The target is a DUF5680 domain-containing protein from an Anaerolineae bacterium, or possibly one domain of it: MDLRELERFIILAREHTCLGRSRRLPPERPGAVEIVYREGSLSYRDSYFGQNRLIGQEVVRRAGTVVWGMNYLILIHDLPLAGEELAAFLQRAQLARYRERRLLGPHLFQERNLRYEDRNQGDLAFFQGETQVFYQQEELFRMHYCGGLVR

The starting binder is an antibody Fv, with each chain numbered sequentially: VH: EVQLVQSGAEVKKPGDSLKISCKGSGYTFTDHHIGWVRQKPGKGLEWMGIISPKKSYTRYSPSSLGQVSISVDKSISTAYLQWSSLKASDTAMYYCARIDNYWVGRRISKHFDYWGQGTLVTVSS VL: QSVLTQPPSVSAAPGQKVTISCSGSNSIIGNSFVSWYQQLPETAPKLLIYEDDERASGIPDRFSGSKSGTSATLGITGLQTGDEADYYCGTFDLSLSAYVFGTGTKVTVL

Structure prediction before any mutation:
Amino acid sequence: MDLRELERFIILAREHTCLGRSRRLPPERPGAVEIVYREGSLSYRDSYFGQNRLIGQEVVRRAGTVVWGMNYLILIHDLPLAGEELAAFLQRAQLARYRERRLLGPHLFQERNLRYEDRNQGDLAFFQGETQVFYQQEELFRMHYCGGLVR
Amino acid sequence: EVQLVQSGAEVKKPGDSLKISCKGSGYTFTDHHIGWVRQKPGKGLEWMGIISPKKSYTRYSPSSLGQVSISVDKSISTAYLQWSSLKASDTAMYYCARIDNYWVGRRISKHFDYWGQGTLVTVSS
Amino acid sequence: QSVLTQPPSVSAAPGQKVTISCSGSNSIIGNSFVSWYQQLPETAPKLLIYEDDERASGIPDRFSGSKSGTSATLGITGLQTGDEADYYCGTFDLSLSAYVFGTGTKVTVL
């Protein structure tokens, strides 16, 4: 599987998840939330614990074999707005990047009082990065992530 | 056991002020938002607003904004709904309810998992 | 202008099934989780269903929820006289930045 095919699939899976078209499954790990998207022999699974402090993992399999993963840690602060407004803003910011057909590279997205900033190093094979969302000057959301190819 | 206990019924006149209360117990009060829901006689449920007890962040429905005030006293695990000047149209049952609110994938599940018994407010001339 | 529309009433004999619809725009029901609440006469509402189809603790499995497109449905099988109540759906409406309850449905047991 080349990196372009992998990137296309991850973008597709994340877009479906953003649009509420991915499927929640009974978790394999007690207490987790697990979301799955499948296309042919490819599958994507996002599995995490927590609510305002989350630790989780995305995994891509091809024909049952793990080929890629990303670990993440999220902190969501107390919000001066509805959580759904933050979620919707995150979706728009992320979808804007996916329309450019890329997962990595710096990304800035702003609407009124909300600013999304993403910074990363490396490539799809081996990367790390950080996402922040600010309301005016105040941090609402922070994610640290790292991942790459498996095998 | 999670409980929300509200103050007793009130009979008031137009122009009166009023503050009703909702005391939470059986959970860490600052870990959950509290919402207020109005039900006018013979009508359905109407969300009025929400408060986050940690930093006292409030949000109001359009119909409630500028009409009522929502507040908390964290030291006694109590939320309040307050009017400075009641109107006859404020006659209703008022419920407080605890909010369960969490991420499911990239969406939010939000619902009222425990409810107070209600406070009947009657405003008549 | 809250727009979660429910039928005003439904009725059936004991032991039968009723269904209650909750209809809204795609921006409401299509993108948000739906919850269902029961309000018995002269009592506070009680949570029945959350996340479209998950039963709250202590709710018997004759209550079920589902969602398809812009419509959600509450099903009650094995109808009992104790089920005579008002039923409300609820969800967050992002366009209003507000939580919205449906118009309510009175269930009558014949």

The site spans helices, strands and loops. Heavy-chain CDR-H3 lies against target Y48, Q51, I76 and the helix from G83 to L90, while CDR-H2 covers the target loop from D78 to A82. The light chain meets target R24, E84 and E85.

All structures here, and all verdicts on whether binding rises, falls or holds, are computed rather than measured. Each round tests a swap on the template, the best design so far.

## Round 1: heavy-chain G105L

Heavy-chain G105, in CDR-H3, makes only a backbone hydrogen bond to target Y48. Which binds more strongly, G105L or the template?

The variant is predicted to be far stronger, and it becomes the template. Leucine keeps the hydrogen bond and packs against target S22, R23, R24, V33 and I35. It probably fills a partly hydrophobic space that glycine leaves empty. Its neighbours adjust too: heavy-chain W103 trades a backbone hydrogen bond with target Y48 for one with Q51, and heavy-chain R106 moves away from the like charge of target R14.

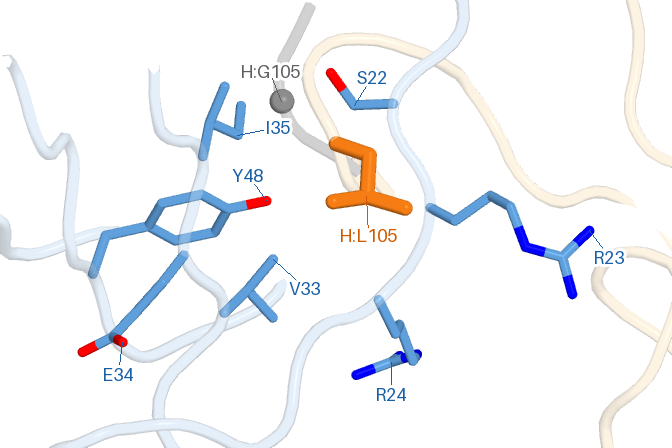
Heavy-chain G105L near target S22, R23, R24, V33, I35 and Y48, with the old side chain gray, the new one orange and target residues blue. In every panel, a dashed line is a polar contact in that particular model; the text goes by what most predictions agree on, which may be fewer bonds.

## Round 2: heavy-chain H33R

Heavy-chain H33, in CDR-H1, hydrogen-bonds to target D78. What does H33R mean for binding?

Predicted binding drops sharply, and the variant cannot be placed reliably on the target. Although arginine complements aspartate in charge, it may be too long for a spot where histidine fits.

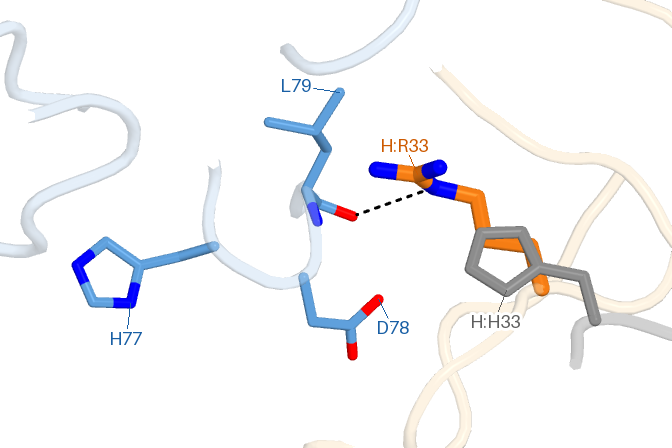
Heavy-chain H33R beside target H77, D78 and L79.

## Round 3: heavy-chain R107K

Heavy-chain R107, in CDR-H3, hydrogen-bonds to the backbone of target S22. Could R107K weaken the interaction?

That is unlikely: predicted binding stays similar, so arginine is kept. Lysine only grazes target G20, and light-chain G30 loses its backbone hydrogen bond to target R21. Neither lost bond seems to contribute much.

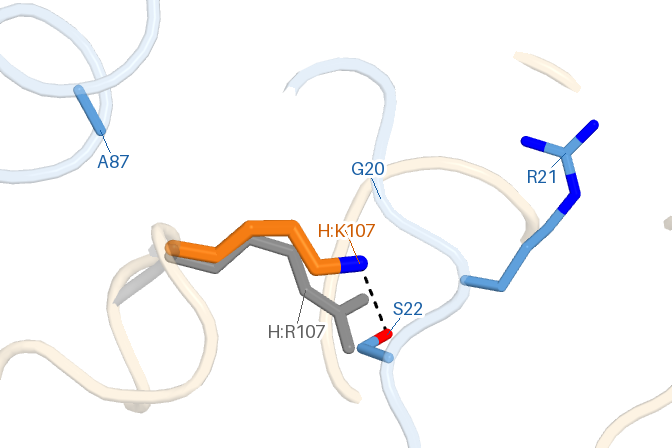
Heavy-chain R107K with target G20, R21, S22 and A87.

## Round 4: heavy-chain W103L

Heavy-chain W103, in CDR-H3, packs against target I76, L86, A87 and L90 and shares a backbone hydrogen bond with Q51. How does W103L rank against the template?

The template is predicted to bind more strongly. Leucine touches target L54 and I76 but loses the helix residues and the Q51 bond. It is probably too small to span this hydrophobic patch.

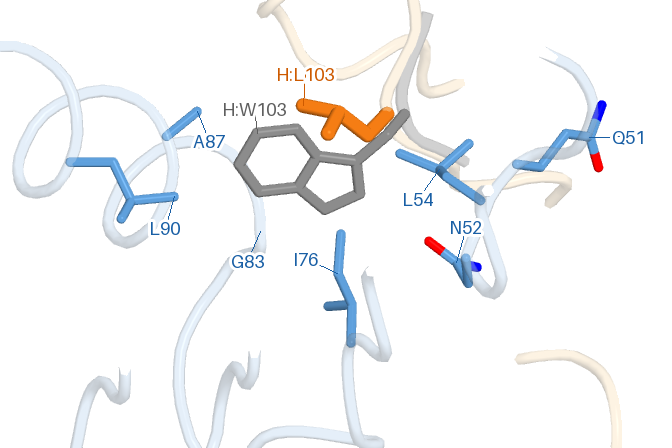
Heavy-chain W103L among target Q51, L54, I76, A87 and L90.

## Round 5: heavy-chain R106P

Heavy-chain R106, in CDR-H3, forms salt bridges with target D46 and E58, hydrogen-bonds to T17 and Y44, and rests against I35. What is the consequence of R106P?

Modelled binding is greatly reduced. Proline merely brushes target T17, C18, G20 and A87, while heavy-chain L105 shifts toward target Y48 and off S22, R23 and V33. The likely costs are an acidic cluster left without its partner and a loop distorted by proline's rigid ring.

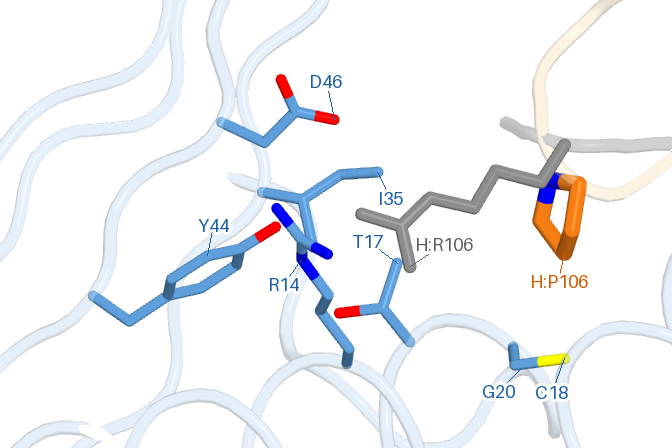
Heavy-chain R106P near target T17, C18, I35, Y44 and D46.

## Round 6: heavy-chain Y102S

Heavy-chain Y102, in CDR-H3, lies against target Q51. Might Y102S weaken binding?

Yes, it is predicted to weaken it severely, and no dependable bound structure emerges. Serine keeps a hydroxyl but has little of tyrosine's reach or surface. The modest contact with target Q51 does not readily explain so large a loss.

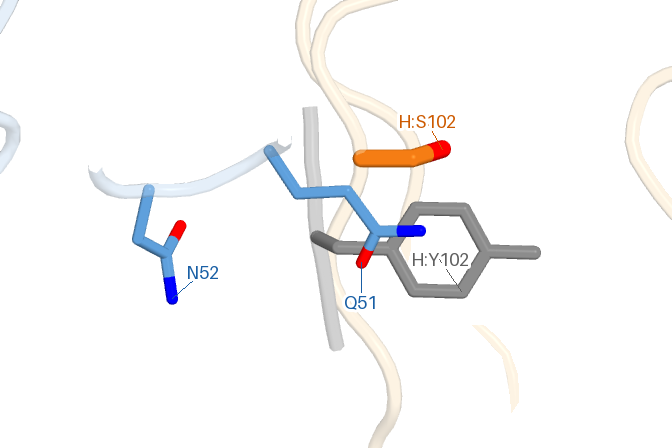
Heavy-chain Y102S beside target Q51 and N52.

## Round 7: heavy-chain Y102F

Y102F keeps the heavy-chain ring that lies against target Q51 and removes only its hydroxyl. Which is stronger, variant or template?

The template, by a wide predicted margin, and the variant's placement is uncertain. Together with the serine result, this suggests that both ring and hydroxyl matter, although no hydrogen bond from that hydroxyl to the target is seen.

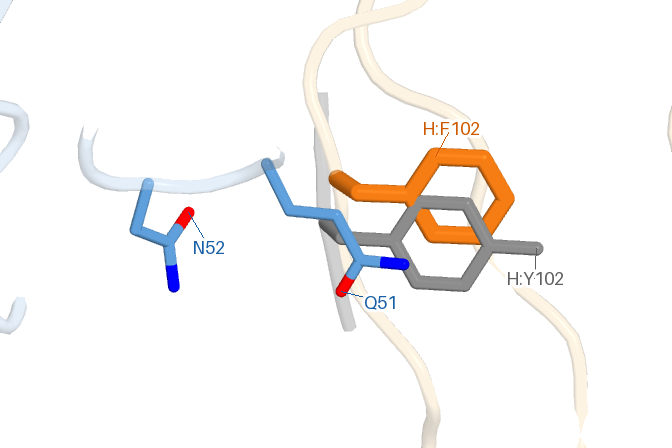
Heavy-chain Y102F beside target Q51 and N52.

## Round 8: heavy-chain K110S

Heavy-chain K110, in CDR-H3, packs against target E84 and forms a salt bridge with it. How does K110S affect binding?

Predicted binding is essentially unaltered, and lysine stays. Serine hydrogen-bonds to the same glutamate, so a small polar partner appears to serve as well as a charged one.

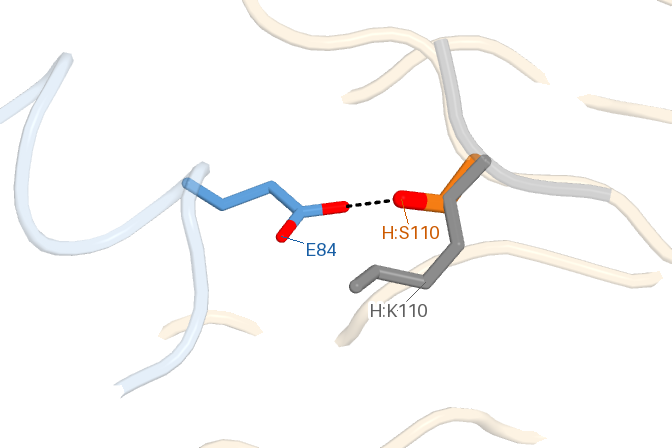
Heavy-chain K110S next to target E84.

## Round 9: light-chain E51L

Light-chain E51, in CDR-L2, forms a salt bridge with target R24. Could E51L loosen the complex?

Yes, binding is expected to be much weaker, and the model finds no convincing way to dock the variant. Leucine cannot pair with arginine, which probably leaves the target's charge uncompensated against a greasy side chain.

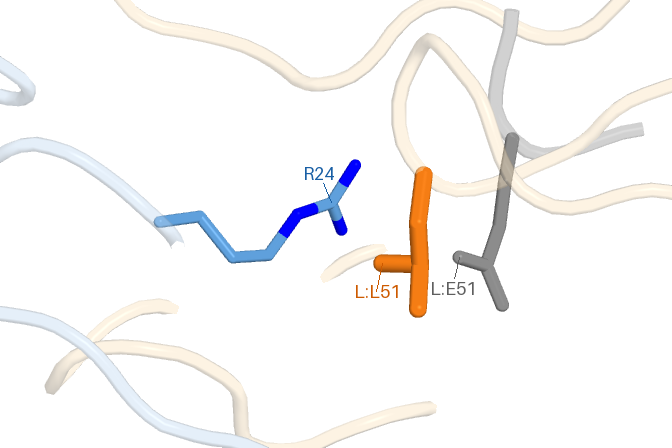
Light-chain E51L next to target R24.

## Round 10: heavy-chain V104T

Heavy-chain V104, in CDR-H3, packs against target V33. How does V104T compare with the template?

The template is predicted to bind far more strongly, and the variant has no trustworthy pose. Threonine is close to valine in shape but replaces a methyl with a hydroxyl. Burying that polar group against a hydrophobic residue is a plausible penalty.

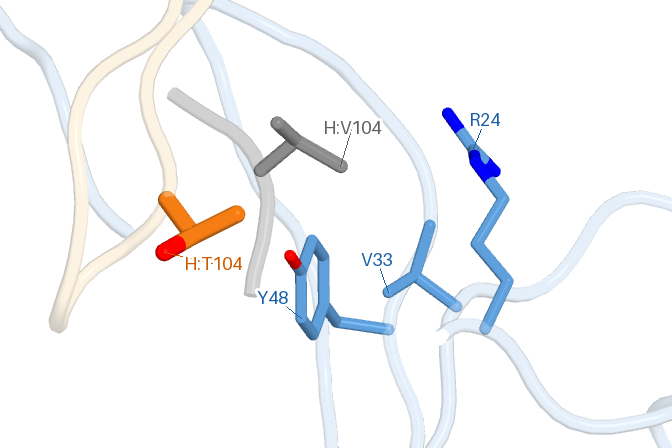
Heavy-chain V104T, laid onto the template's pose, with target R24, V33 and Y48.

## Round 11: heavy-chain Y102G

Y102G removes the whole heavy-chain side chain that contacts target Q51. What follows for binding?

Computed binding falls steeply, again without a reliable complex. With serine, phenylalanine and glycine all faring badly, the intact tyrosine seems necessary. It may help shape CDR-H3, but the contacts leave the reason open.

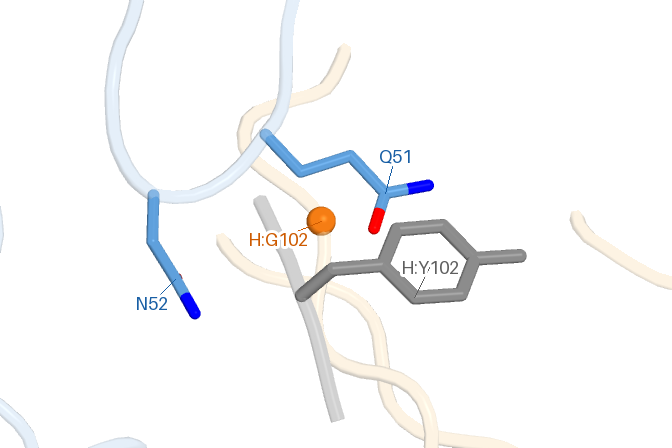
Heavy-chain Y102G beside target Q51 and N52.

## Round 12: light-chain S97R

Light-chain S97, in CDR-L3, hydrogen-bonds to target E85. Could S97R weaken the interaction?

Yes, the predicted weakening is large. Arginine packs against target E85 and forms a salt bridge with it, but heavy-chain Y57 loses contact with target L79 and its hydrogen bond to E138, and heavy-chain L105 leaves target S22. The bulkier residue probably nudges the antibody out of position, costing more than the charge pair earns.

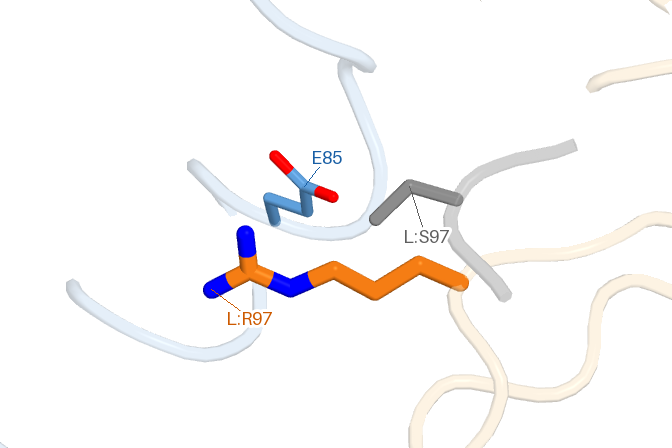
Light-chain S97R next to target E85.

## Round 13: heavy-chain W103Y

W103Y puts a different aromatic where heavy-chain W103 meets target Q51, I76, L86, A87 and L90. Does the variant or the template bind more strongly?

The prediction favors the template. Tyrosine makes a backbone hydrogen bond to target N52 and packs against L54 and I76, while light-chain G30 loses its bond to target R21. Like leucine, tyrosine misses target L86, A87 and L90, suggesting that it takes tryptophan's broad double ring to reach the helix.

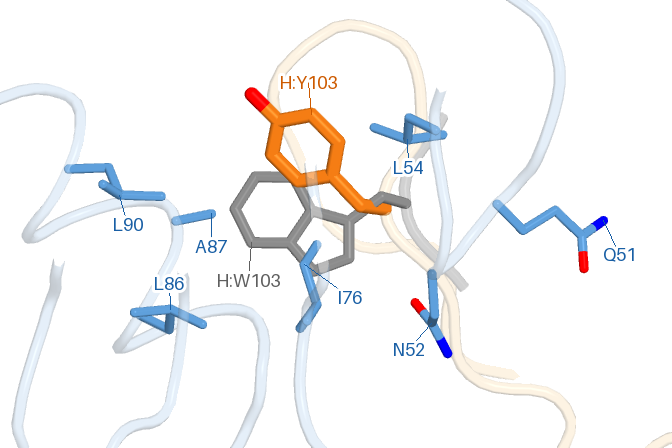
Heavy-chain W103Y among target N52, L54, I76, L86, A87 and L90.

## Round 14: light-chain L94M

Light-chain L94, in CDR-L3, rests against target E84 and E85. What does L94M do to binding?

Modelled binding hardly changes, so leucine remains. Methionine covers the same glutamates, though heavy-chain R107 loses its hydrogen bond to target S22. Either nonpolar side chain seems to suit this surface.

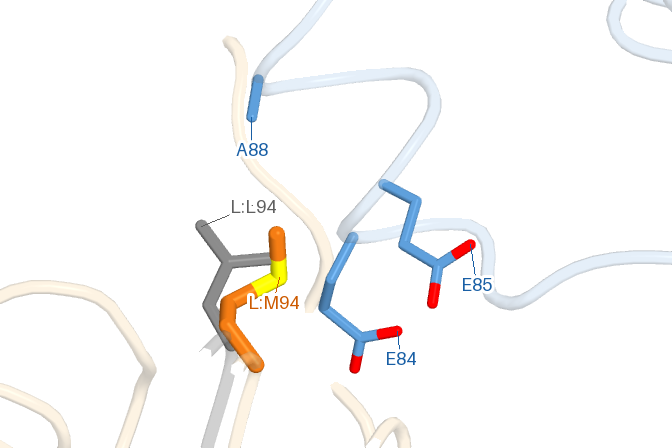
Light-chain L94M with target E84, E85 and A88.

## Round 15: heavy-chain S52R

Heavy-chain S52, in CDR-H2, hydrogen-bonds to target D78. Might S52R weaken binding?

Probably not; it is predicted to stay similar, and the template keeps serine. Arginine packs against target D78, forms a salt bridge with it and hydrogen-bonds to the backbone of L79. The cost of desolvating and ordering a long, charged side chain may cancel these gains.

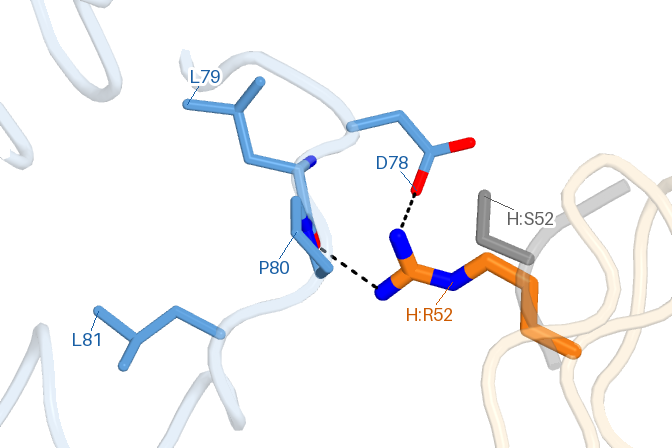
Heavy-chain S52R along target D78, L79, P80 and L81.

## Round 16: heavy-chain I108W

Heavy-chain I108, in CDR-H3, packs against target G83 and E84. Where does I108W rank against the template?

The variant appears far stronger in the prediction and becomes the template. Tryptophan keeps both contacts and extends to target I76 and L79. Covering this extra hydrophobic surface probably outweighs the hydrogen bonds lost between heavy-chain W103 and target Q51 and between heavy-chain R107 and target S22.

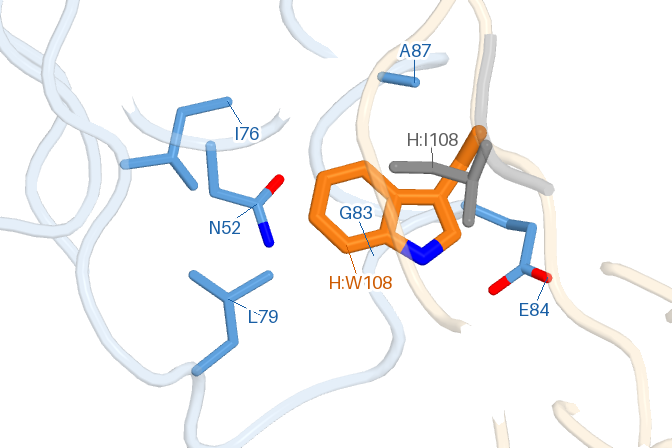
Heavy-chain I108W among target I76, L79, G83 and E84.

## Round 17: light-chain D53Q

Light-chain D53, in CDR-L2, forms a salt bridge with target R23. What is the effect of D53Q?

Predicted binding is about the same, and aspartate is retained. Glutamine lies against target R23 without the charge pairing, so this salt bridge seems dispensable.

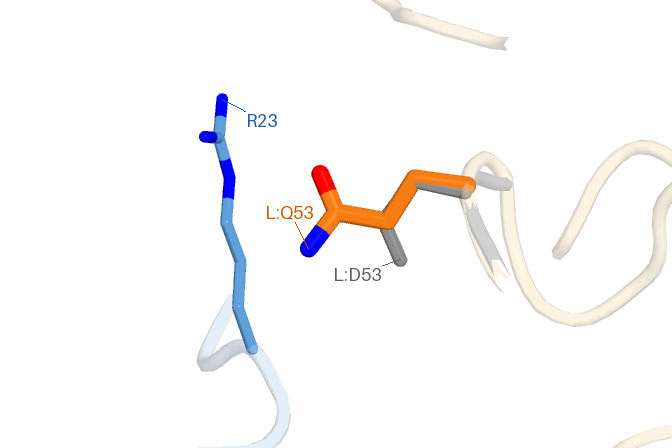
Light-chain D53Q next to target R23.

## What the target wants

The best design carries heavy-chain G105L+I108W, has a confidently modelled interface and is predicted to bind far better than the start: VH: EVQLVQSGAEVKKPGDSLKISCKGSGYTFTDHHIGWVRQKPGKGLEWMGIISPKKSYTRYSPSSLGQVSISVDKSISTAYLQWSSLKASDTAMYYCARIDNYWVLRRWSKHFDYWGQGTLVTVSS VL: QSVLTQPPSVSAAPGQKVTISCSGSNSIIGNSFVSWYQQLPETAPKLLIYEDDERASGIPDRFSGSKSGTSATLGITGLQTGDEADYYCGTFDLSLSAYVFGTGTKVTVL

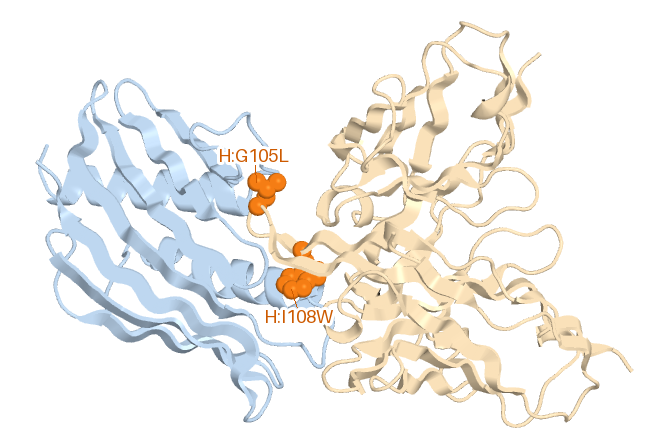
The final complex, with the target pale blue, the binder pale orange and the side chains changed by heavy-chain G105L+I108W as orange spheres.

The predictions favor a heavy-chain CDR-H3 that fills the target's hydrophobic surfaces: leucine at 105 against target V33 and I35, tryptophan at 108 against I76 and L79, and tryptophan at 103 reaching A87 and L90. They also favor keeping nonpolar valine at heavy-chain 104 and the complete tyrosine at 102.

The polar partners that appear to matter are heavy-chain R106 for target D46 and E58, light-chain E51 for target R24, and the compact heavy-chain H33 and light-chain S97 for target D78 and E85. Heavy-chain 52, 107 and 110 and light-chain 53 and 94 tolerate the swaps tried, without predicted gain.

The predictions argue against shrinking heavy-chain W103, making V104 polar, putting proline at 106 or making light-chain E51 hydrophobic. They also discourage adding arginine simply because a target acid is near: at heavy-chain 52 it brings no computed benefit, and at heavy-chain 33 and light-chain 97 it brings large computed losses.